# Tuning a minibinder against a phage CI repressor-like domain

The target was a bacteriophage CI repressor helix-turn-helix domain-containing protein from Flavobacterium, possibly represented here by a single domain. The site was a largely polar patch of helices and loop near its N-terminus.

Target sequence: MNDITIRFLDVYNYLLKDKQVSNPSHFAKMIEISTSTMNEILKGRSNAGINPIQNTVKNFTEINAEWLLTGAGNTIKKGNSVIENTIEEQNITDELKDKTDLIKFQRKKIEDLEKEILKLKKDKEASESHLYVAEPKPEMKKESKK

Starting minibinder, 69 residues: SPPMSFGGPMTEAEKRELKRRVDRGDPLTTDEKWDAEYLLELMADATKDPAEKARLKAEADRILAELQQ

Predicted structure:
Amino acid sequence: MNDITIRFLDVYNYLLKDKQVSNPSHFAKMIEISTSTMNEILKGRSNAGINPIQNTVKNFTEINAEWLLTGAGNTIKKGNSVIENTIEEQNITDELKDKTDLIKFQRKKIEDLEKEILKLKKDKEASESHLYVAEPKPEMKKESKK
Amino acid sequence: SPPMSFGGPMTEAEKRELKRRVDRGDPLTTDEKWDAEYLLELMADATKDPAEKARLKAEADRILAELQQ
């Protein structure tokens, strides 16, 4: 079995674990090969040809084509988070995306507040070297609601 | 009944039960339909009789058509 076929099977196992495909026949249909051909590859009796390799990266865009062909880099492209699902699963995915965007906004707000706290601590230190200490402002706790 | 093994080998008991469910026309989930399609393709590959092979492939094709809607 050549190295490209080994990485091709690694892609299949990743997609299976990520629940994007259910079994070898499901994957075979998506990449336009027969179930028999996919089984021969799984058994190590044949290598994956160029067409299944091409269709794999066309259908599953998070897969790094350079890694699949050469082994260089990571299997999954950095920053790729696209999920293709059924209509019912798309509704759940849309809600999850909305919550993810809210979390990103809250993290940015926390970062901005942390920078302001650092600035206020520097200003307080400068003020204390020249003046009587004013009552310190309450420290903000780093807690976020879920 | 034992749970279906997604993406792994099904036991012979699991294959028999899934085939019975298909033959009875039991409702199947999307994942169970993929398992049934795969099982029927494997059965067709193992069958030497051309008429039985064609029947099994036609059964698999019907399930595939449901999955692709």

The starting design faced the site mainly with its second helix, meeting target loop residues S22 and N23 and helical residues including S25, H26, K29, T35 and N39. All structures were modelled, and every statement about binding is a prediction from those models, not a measurement. Each round altered the working design, meaning the best one so far. Changes always refer to binder residues.

## Round 1: F6R

F6, in the binder's N-terminal loop, had no stable contact with the target. With arginine there, predicted binding was about the same. The pose shifted, but R6 found no lasting partner either, and the change was not kept.

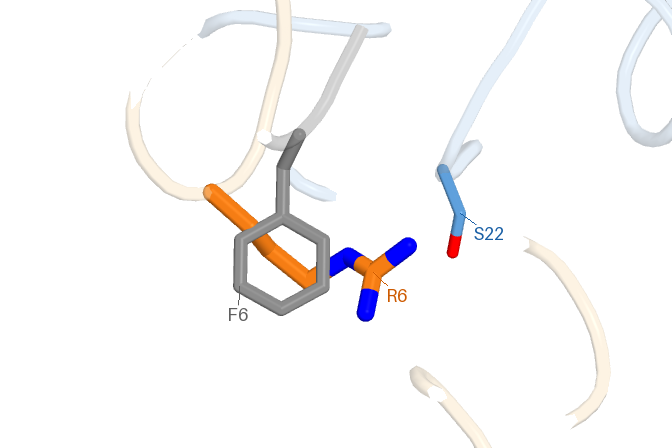
F6R near target S22, with the old side chain in gray, the new one in orange and target residues in blue. Only one of the repeated predictions is pictured each time, with dashes for its possible hydrogen bonds; the discussion ignores those that don't recur across predictions.

## Round 2: E37K

E37, on helix 2, hydrogen-bonded to target S25 and formed a salt bridge with target K29. The lysine variant was predicted to bind far worse and was dropped. It could not be placed reliably on the target, probably because an attractive charge pair had become two opposing positive charges.

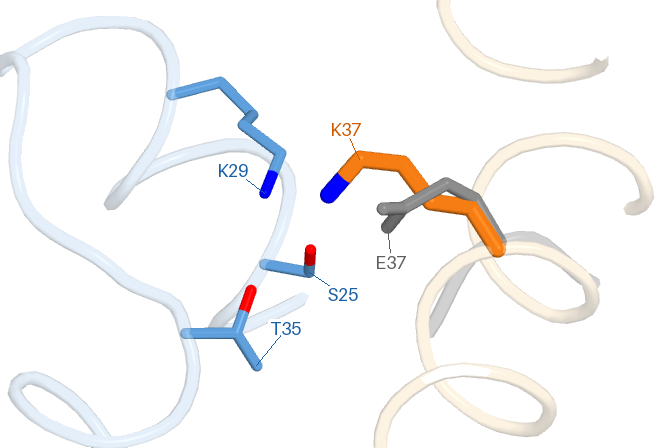
E37K with target S25, K29 and T35.

## Round 3: K57L

K57 sat on helix 3, without a persistent target contact. On replacing it with leucine, the modelled interaction got stronger, and this became the working design. L57 had no steady partner either. Elsewhere, binder E41 gained hydrogen bonds to target S25 and T35, while binder D45 lost one to target S36. The effect was presumably indirect, perhaps a subtle reseating of helix 2.

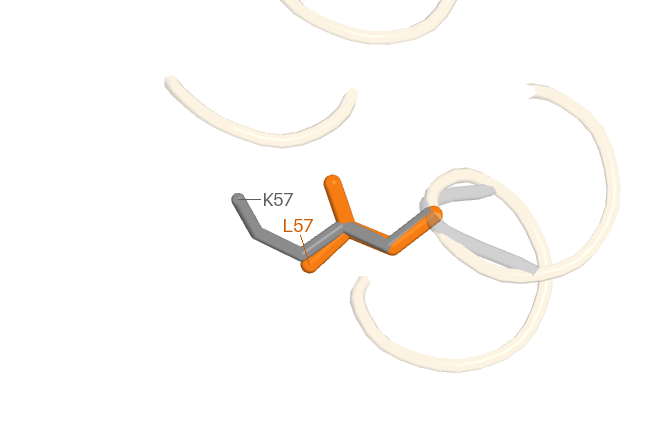
K57L, with no target residue close enough to show.

## Round 4: Y38H

Y38, on helix 2, lay against target N23, P24, S25 and T35 and hydrogen-bonded to target N39. Histidine was computed to be highly unfavorable and was discarded. No dependable binding arrangement emerged. The smaller ring probably could not both cover that surface and reach N39 as the tyrosine hydroxyl could.

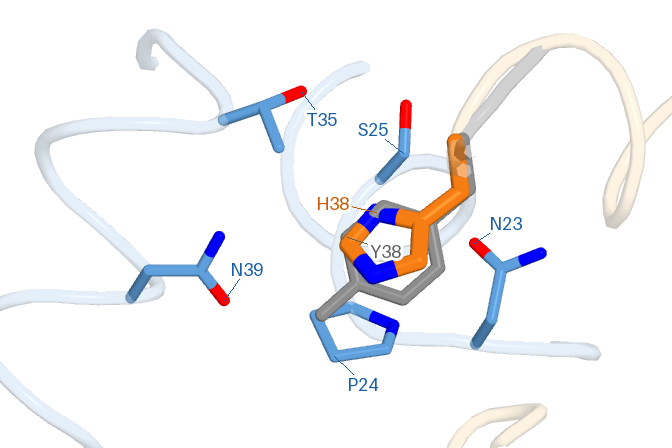
Y38H with target N23, P24, S25, T35 and N39.

## Round 5: G7V and Y38H

Loop residue G7, which only grazed target L16, became valine, while Y38 again traded its broad packing and hydrogen bond for histidine. Predicted binding was far worse, and neither change was kept. The model again settled on no convincing pose. Y38H had done that alone, so valine offered no rescue, and its own effect remained unknown.

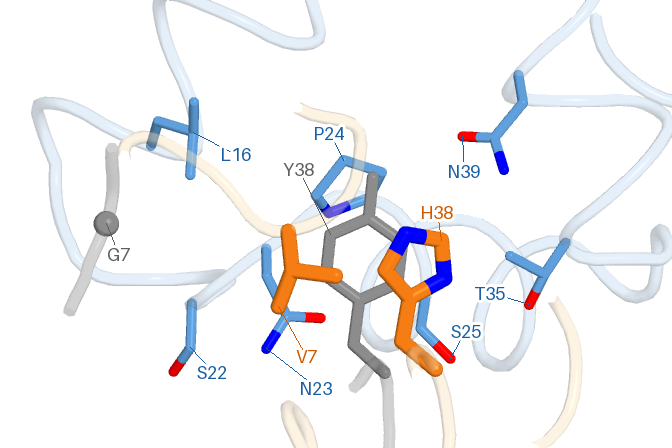
G7V and Y38H with target residues including L16, N23, P24, T35 and N39.

## Round 6: W34L

W34, on helix 2, rested against target S22, H26 and K29 and made a hydrogen bond involving backbone with target N23. Leucine made the modelled interaction much weaker and was rejected. The binder's placement became uncertain, suggesting that a small aliphatic side chain could not replace the broad indole ring and its hydrogen-bond donor.

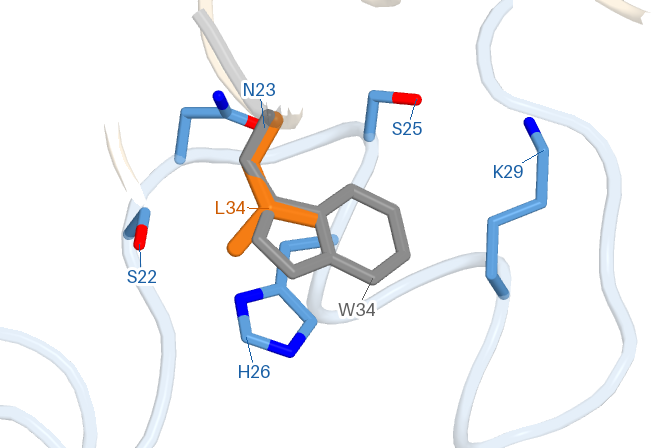
W34L with target S22, N23, S25, H26 and K29.

## Round 7: D31E and D35N

Two helix 2 aspartates changed together. D31 hydrogen-bonded to target S22, and D35 only brushed target S22 and N23. The double variant was predicted to bind better and became the working design. E31 kept just a marginal contact with S22, whereas N35 formed a hydrogen bond to N23. An amide can donate as well as accept hydrogen bonds, which may have helped, but this round could not separate the two changes.

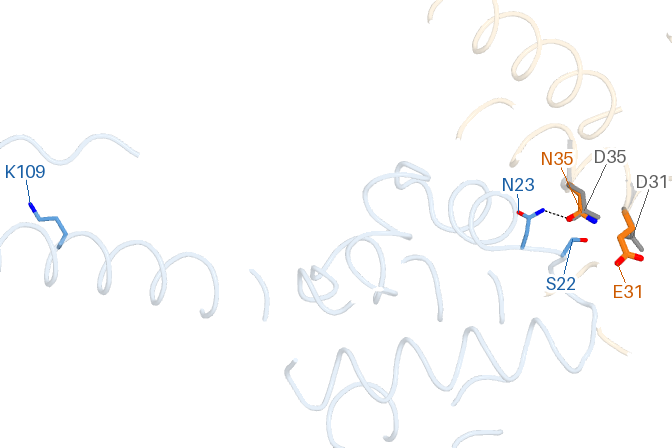
D31E and D35N with target S22, N23 and K109.

## Round 8: F6R

Arginine was tried again at loop residue F6, which now lightly touched target S22. The modelled interaction was essentially unchanged, so phenylalanine stayed. R6 made no sustained contact, and the light touch it gave up apparently mattered little.

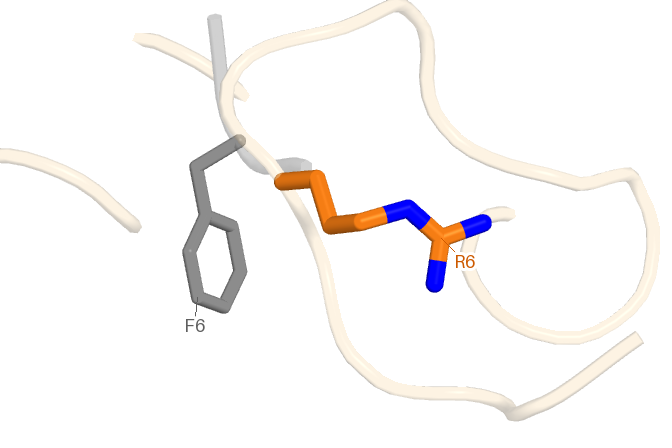
F6R, with no target residue in range.

## Round 9: E41Q

E41, on helix 2, hydrogen-bonded to target S25 and T35 and paired with the charge of target K29. Glutamine was computed to be strongly unfavorable and was not adopted. The complex had no well-defined pose. Since glutamine is nearly the same size as glutamate, the missing negative charge was the likeliest cause.

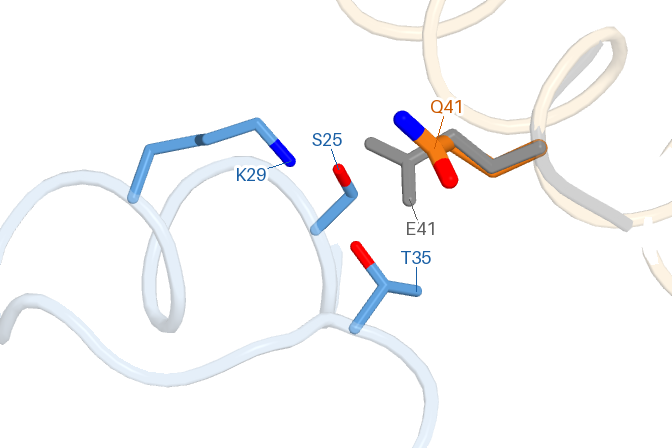
E41Q with target S25, K29 and T35.

## Round 10: M10R

M10, in the N-terminal loop, had no regular contact with the target. The arginine variant was predicted to bind better and was carried forward. R10 had none either, but the pose shifted and the loop engaged. Binder F6 packed against target L42 and gained a backbone hydrogen bond to target Y12, and binder G8 formed a backbone-to-backbone bond with target S22. These contacts plausibly supplied the gain, though how arginine promoted them was unclear.

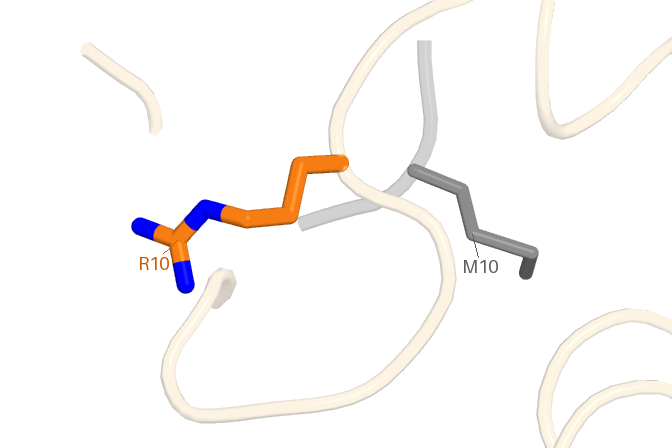
M10R, with no target residue near enough to draw.

## Round 11: E31R

E31, on helix 2, made only glancing contact with target S22. With arginine, the modelled interaction became far weaker, and glutamate was retained. No trustworthy pose was found. Losing so faint a contact hardly explained this, although the reversed charge may have been unwelcome near a lysine-bearing surface.

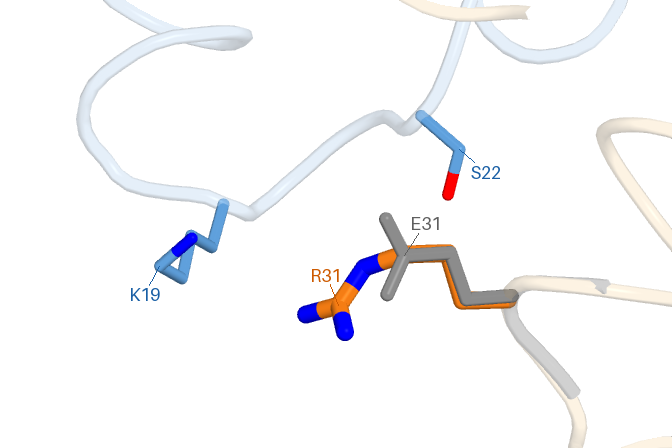
E31R with target K19 and S22.

## Round 12: E41D and L64Q

E41 hydrogen-bonded to target S25 and T35, packed against T35 and held a salt bridge to target K29. L64, on helix 3, also leaned on K29. Together, aspartate and glutamine were predicted to bind much worse, and both were dropped.

D41 kept the hydrogen bonds and packing but lost the salt bridge, while Q64 still touched K29. Binder G8 lost its bond to target S22, and binder F6 gained packing with target L16. Aspartate may have been too short to reach the lysine, but Q64 could also have contributed.

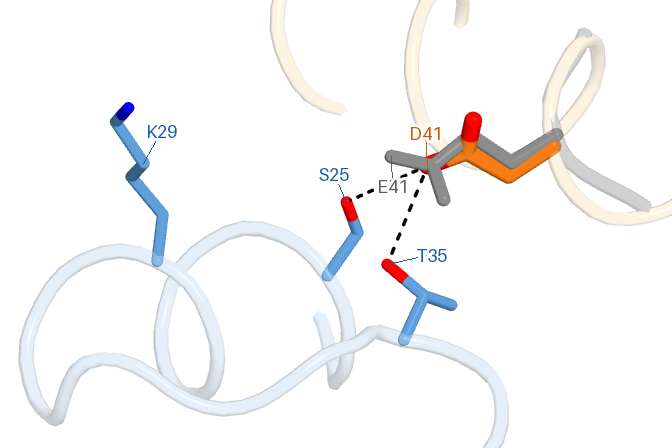
E41D with target S25, K29 and T35.

## Round 13: E31Y and L42T

On helix 2, E31 skimmed target S22 and binder L42 skimmed target N39. The pair of changes was computed to be very unfavorable and was set aside. Y31 packed against S22, and T42 had no stable partner. Three hydrogen bonds disappeared: binder F6 to target Y12, binder G8 to target S22, and binder W34 to target H26. The new packing seemingly could not offset them, though neither change could be blamed alone.

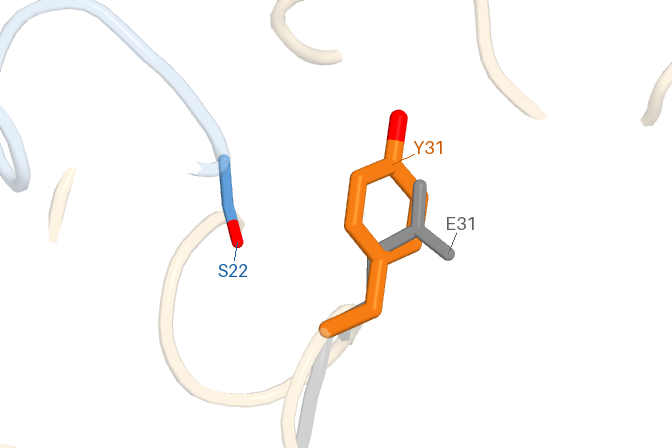
E31Y with target S22.

## Round 14: E37D

E37 still held its hydrogen bond to target S25 and salt bridge to target K29. Shortening it to aspartate made the modelled interaction weaker, so glutamate stayed. D37 preserved both contacts, but binder W34 lost its hydrogen bond to target H26. Maintaining them with a shorter side chain may have disturbed the fit one helical turn away.

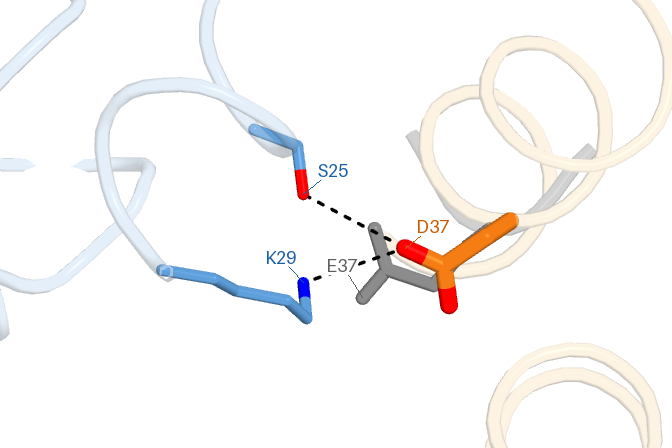
E37D with target S25 and K29.

## Round 15: M4D

M4, near the start of the binder's loop, had no lasting target contact. Aspartate made no appreciable difference to predicted binding and was not kept. D4 also stayed unengaged, as expected of a position outside the interface.

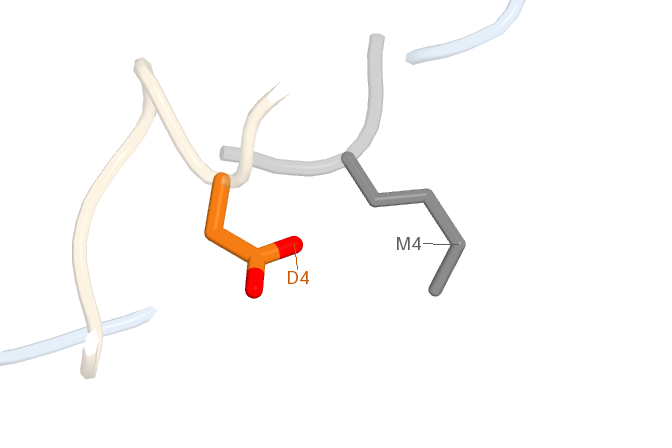
M4D, with no target residue close by.

## Round 16: F6W

F6 now packed against target L42 and had a backbone hydrogen bond to target Y12. The tryptophan variant was predicted to bind about equally well, leaving the working design unchanged. W6 gave up those contacts and settled against target L16, so one nonpolar resting place apparently served about as well as another.

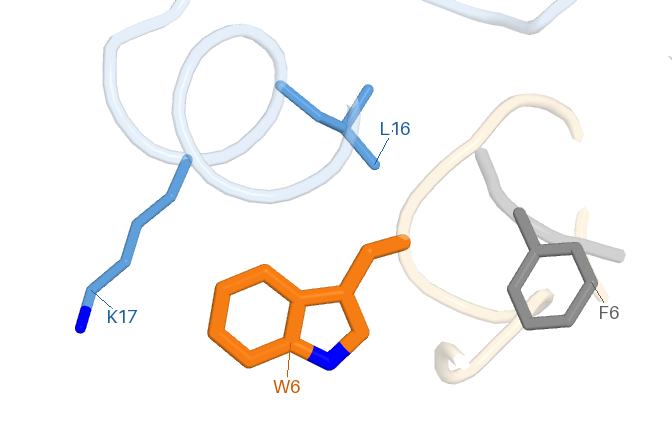
F6W with target L16 and K17.

## Round 17: N35D

N35, the helix 2 residue hydrogen-bonded to target N23, was returned to aspartate. The modelled interaction got much weaker, and asparagine remained. D35 scarcely reached N23, the pose moved, and binder F6 and G8 lost their contacts with target Y12, L42 and S22. This isolated one change from round 7 and showed that N35 mattered in the current design, probably through its neutral, hydrogen-donating amide.

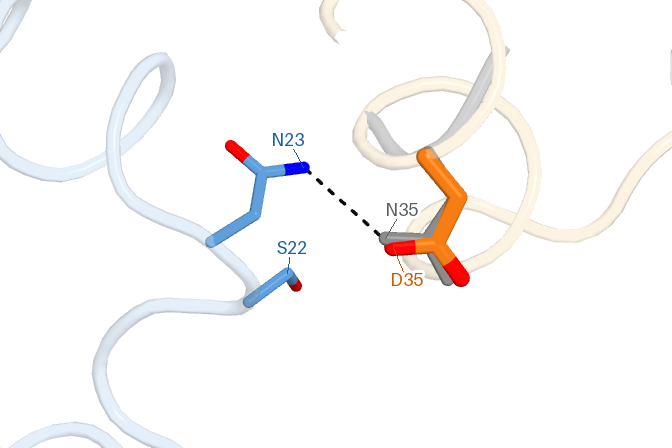
N35D with target S22 and N23.

## Round 18: E41T

Threonine replaced E41, the partner of target S25, K29 and T35. This was computed to be highly unfavorable and was discarded. The binder could not be positioned with confidence. Threonine is short and uncharged, so the result fitted the idea that this position needed both reach and negative charge.

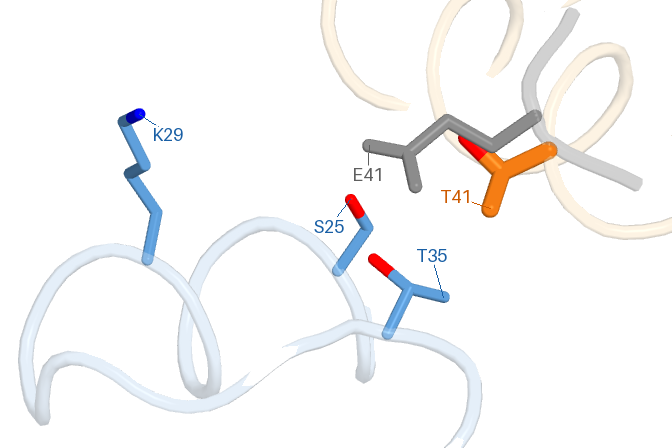
E41T with target S25, K29 and T35.

## Round 19: E37F

E37, bonded to target S25 and K29, was exchanged for phenylalanine. The variant was predicted to bind far worse and was not kept. F37 packed against S25 but made neither polar contact. Binder E41 also lost its salt bridge to K29, binder F6 left target L42, and binder G8 lost its bond to target S22. A bulky nonpolar ring probably disrupted the charged cluster around the lysine.

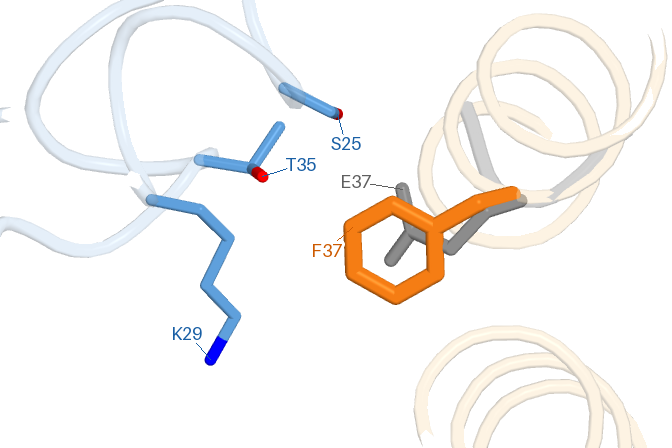
E37F with target S25, K29 and T35.

## The final design

The best design was the one from round 10, carrying M10R, D31E, D35N and K57L. It was predicted to bind far better than the start, with a confidently modelled interface.

Final sequence: SPPMSFGGPRTEAEKRELKRRVDRGDPLTTEEKWNAEYLLELMADATKDPAEKARLLAEADRILAELQQ

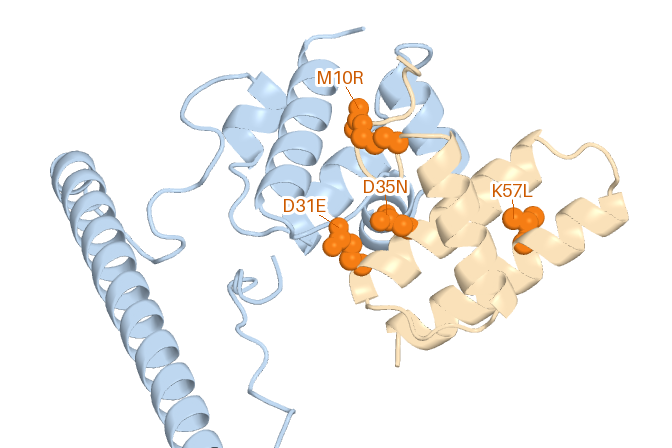
The final complex, with the target in pale blue, the binder in pale orange and side chains that differ from the start as orange spheres.

## What this target wants from a binder

The predictions favored one helical face combining large aromatic rings with long acidic side chains. Binder W34 covered target H26 and K29 and bonded to N23 and H26, while binder Y38 spanned target N23, P24, S25 and T35 and reached N39. Binder E37 and E41 both engaged target S25 and K29, with E41 also holding T35. Binder N35 supplied a neutral amide for target N23, and binder L64 flanked K29.

The models also favored R10 and L57, apparently indirectly, and a binder loop lying against target Y12, S22 and L42. Binder positions 4 and 6 tolerated the substitutions tried.

The predictions argued against smaller side chains at binder positions 34 and 38, aspartate at 35 and arginine at 31. They also favored keeping both glutamates beside target K29, since every replacement tried at 37 or 41, whether shorter, neutral or positive, came with weaker predicted binding.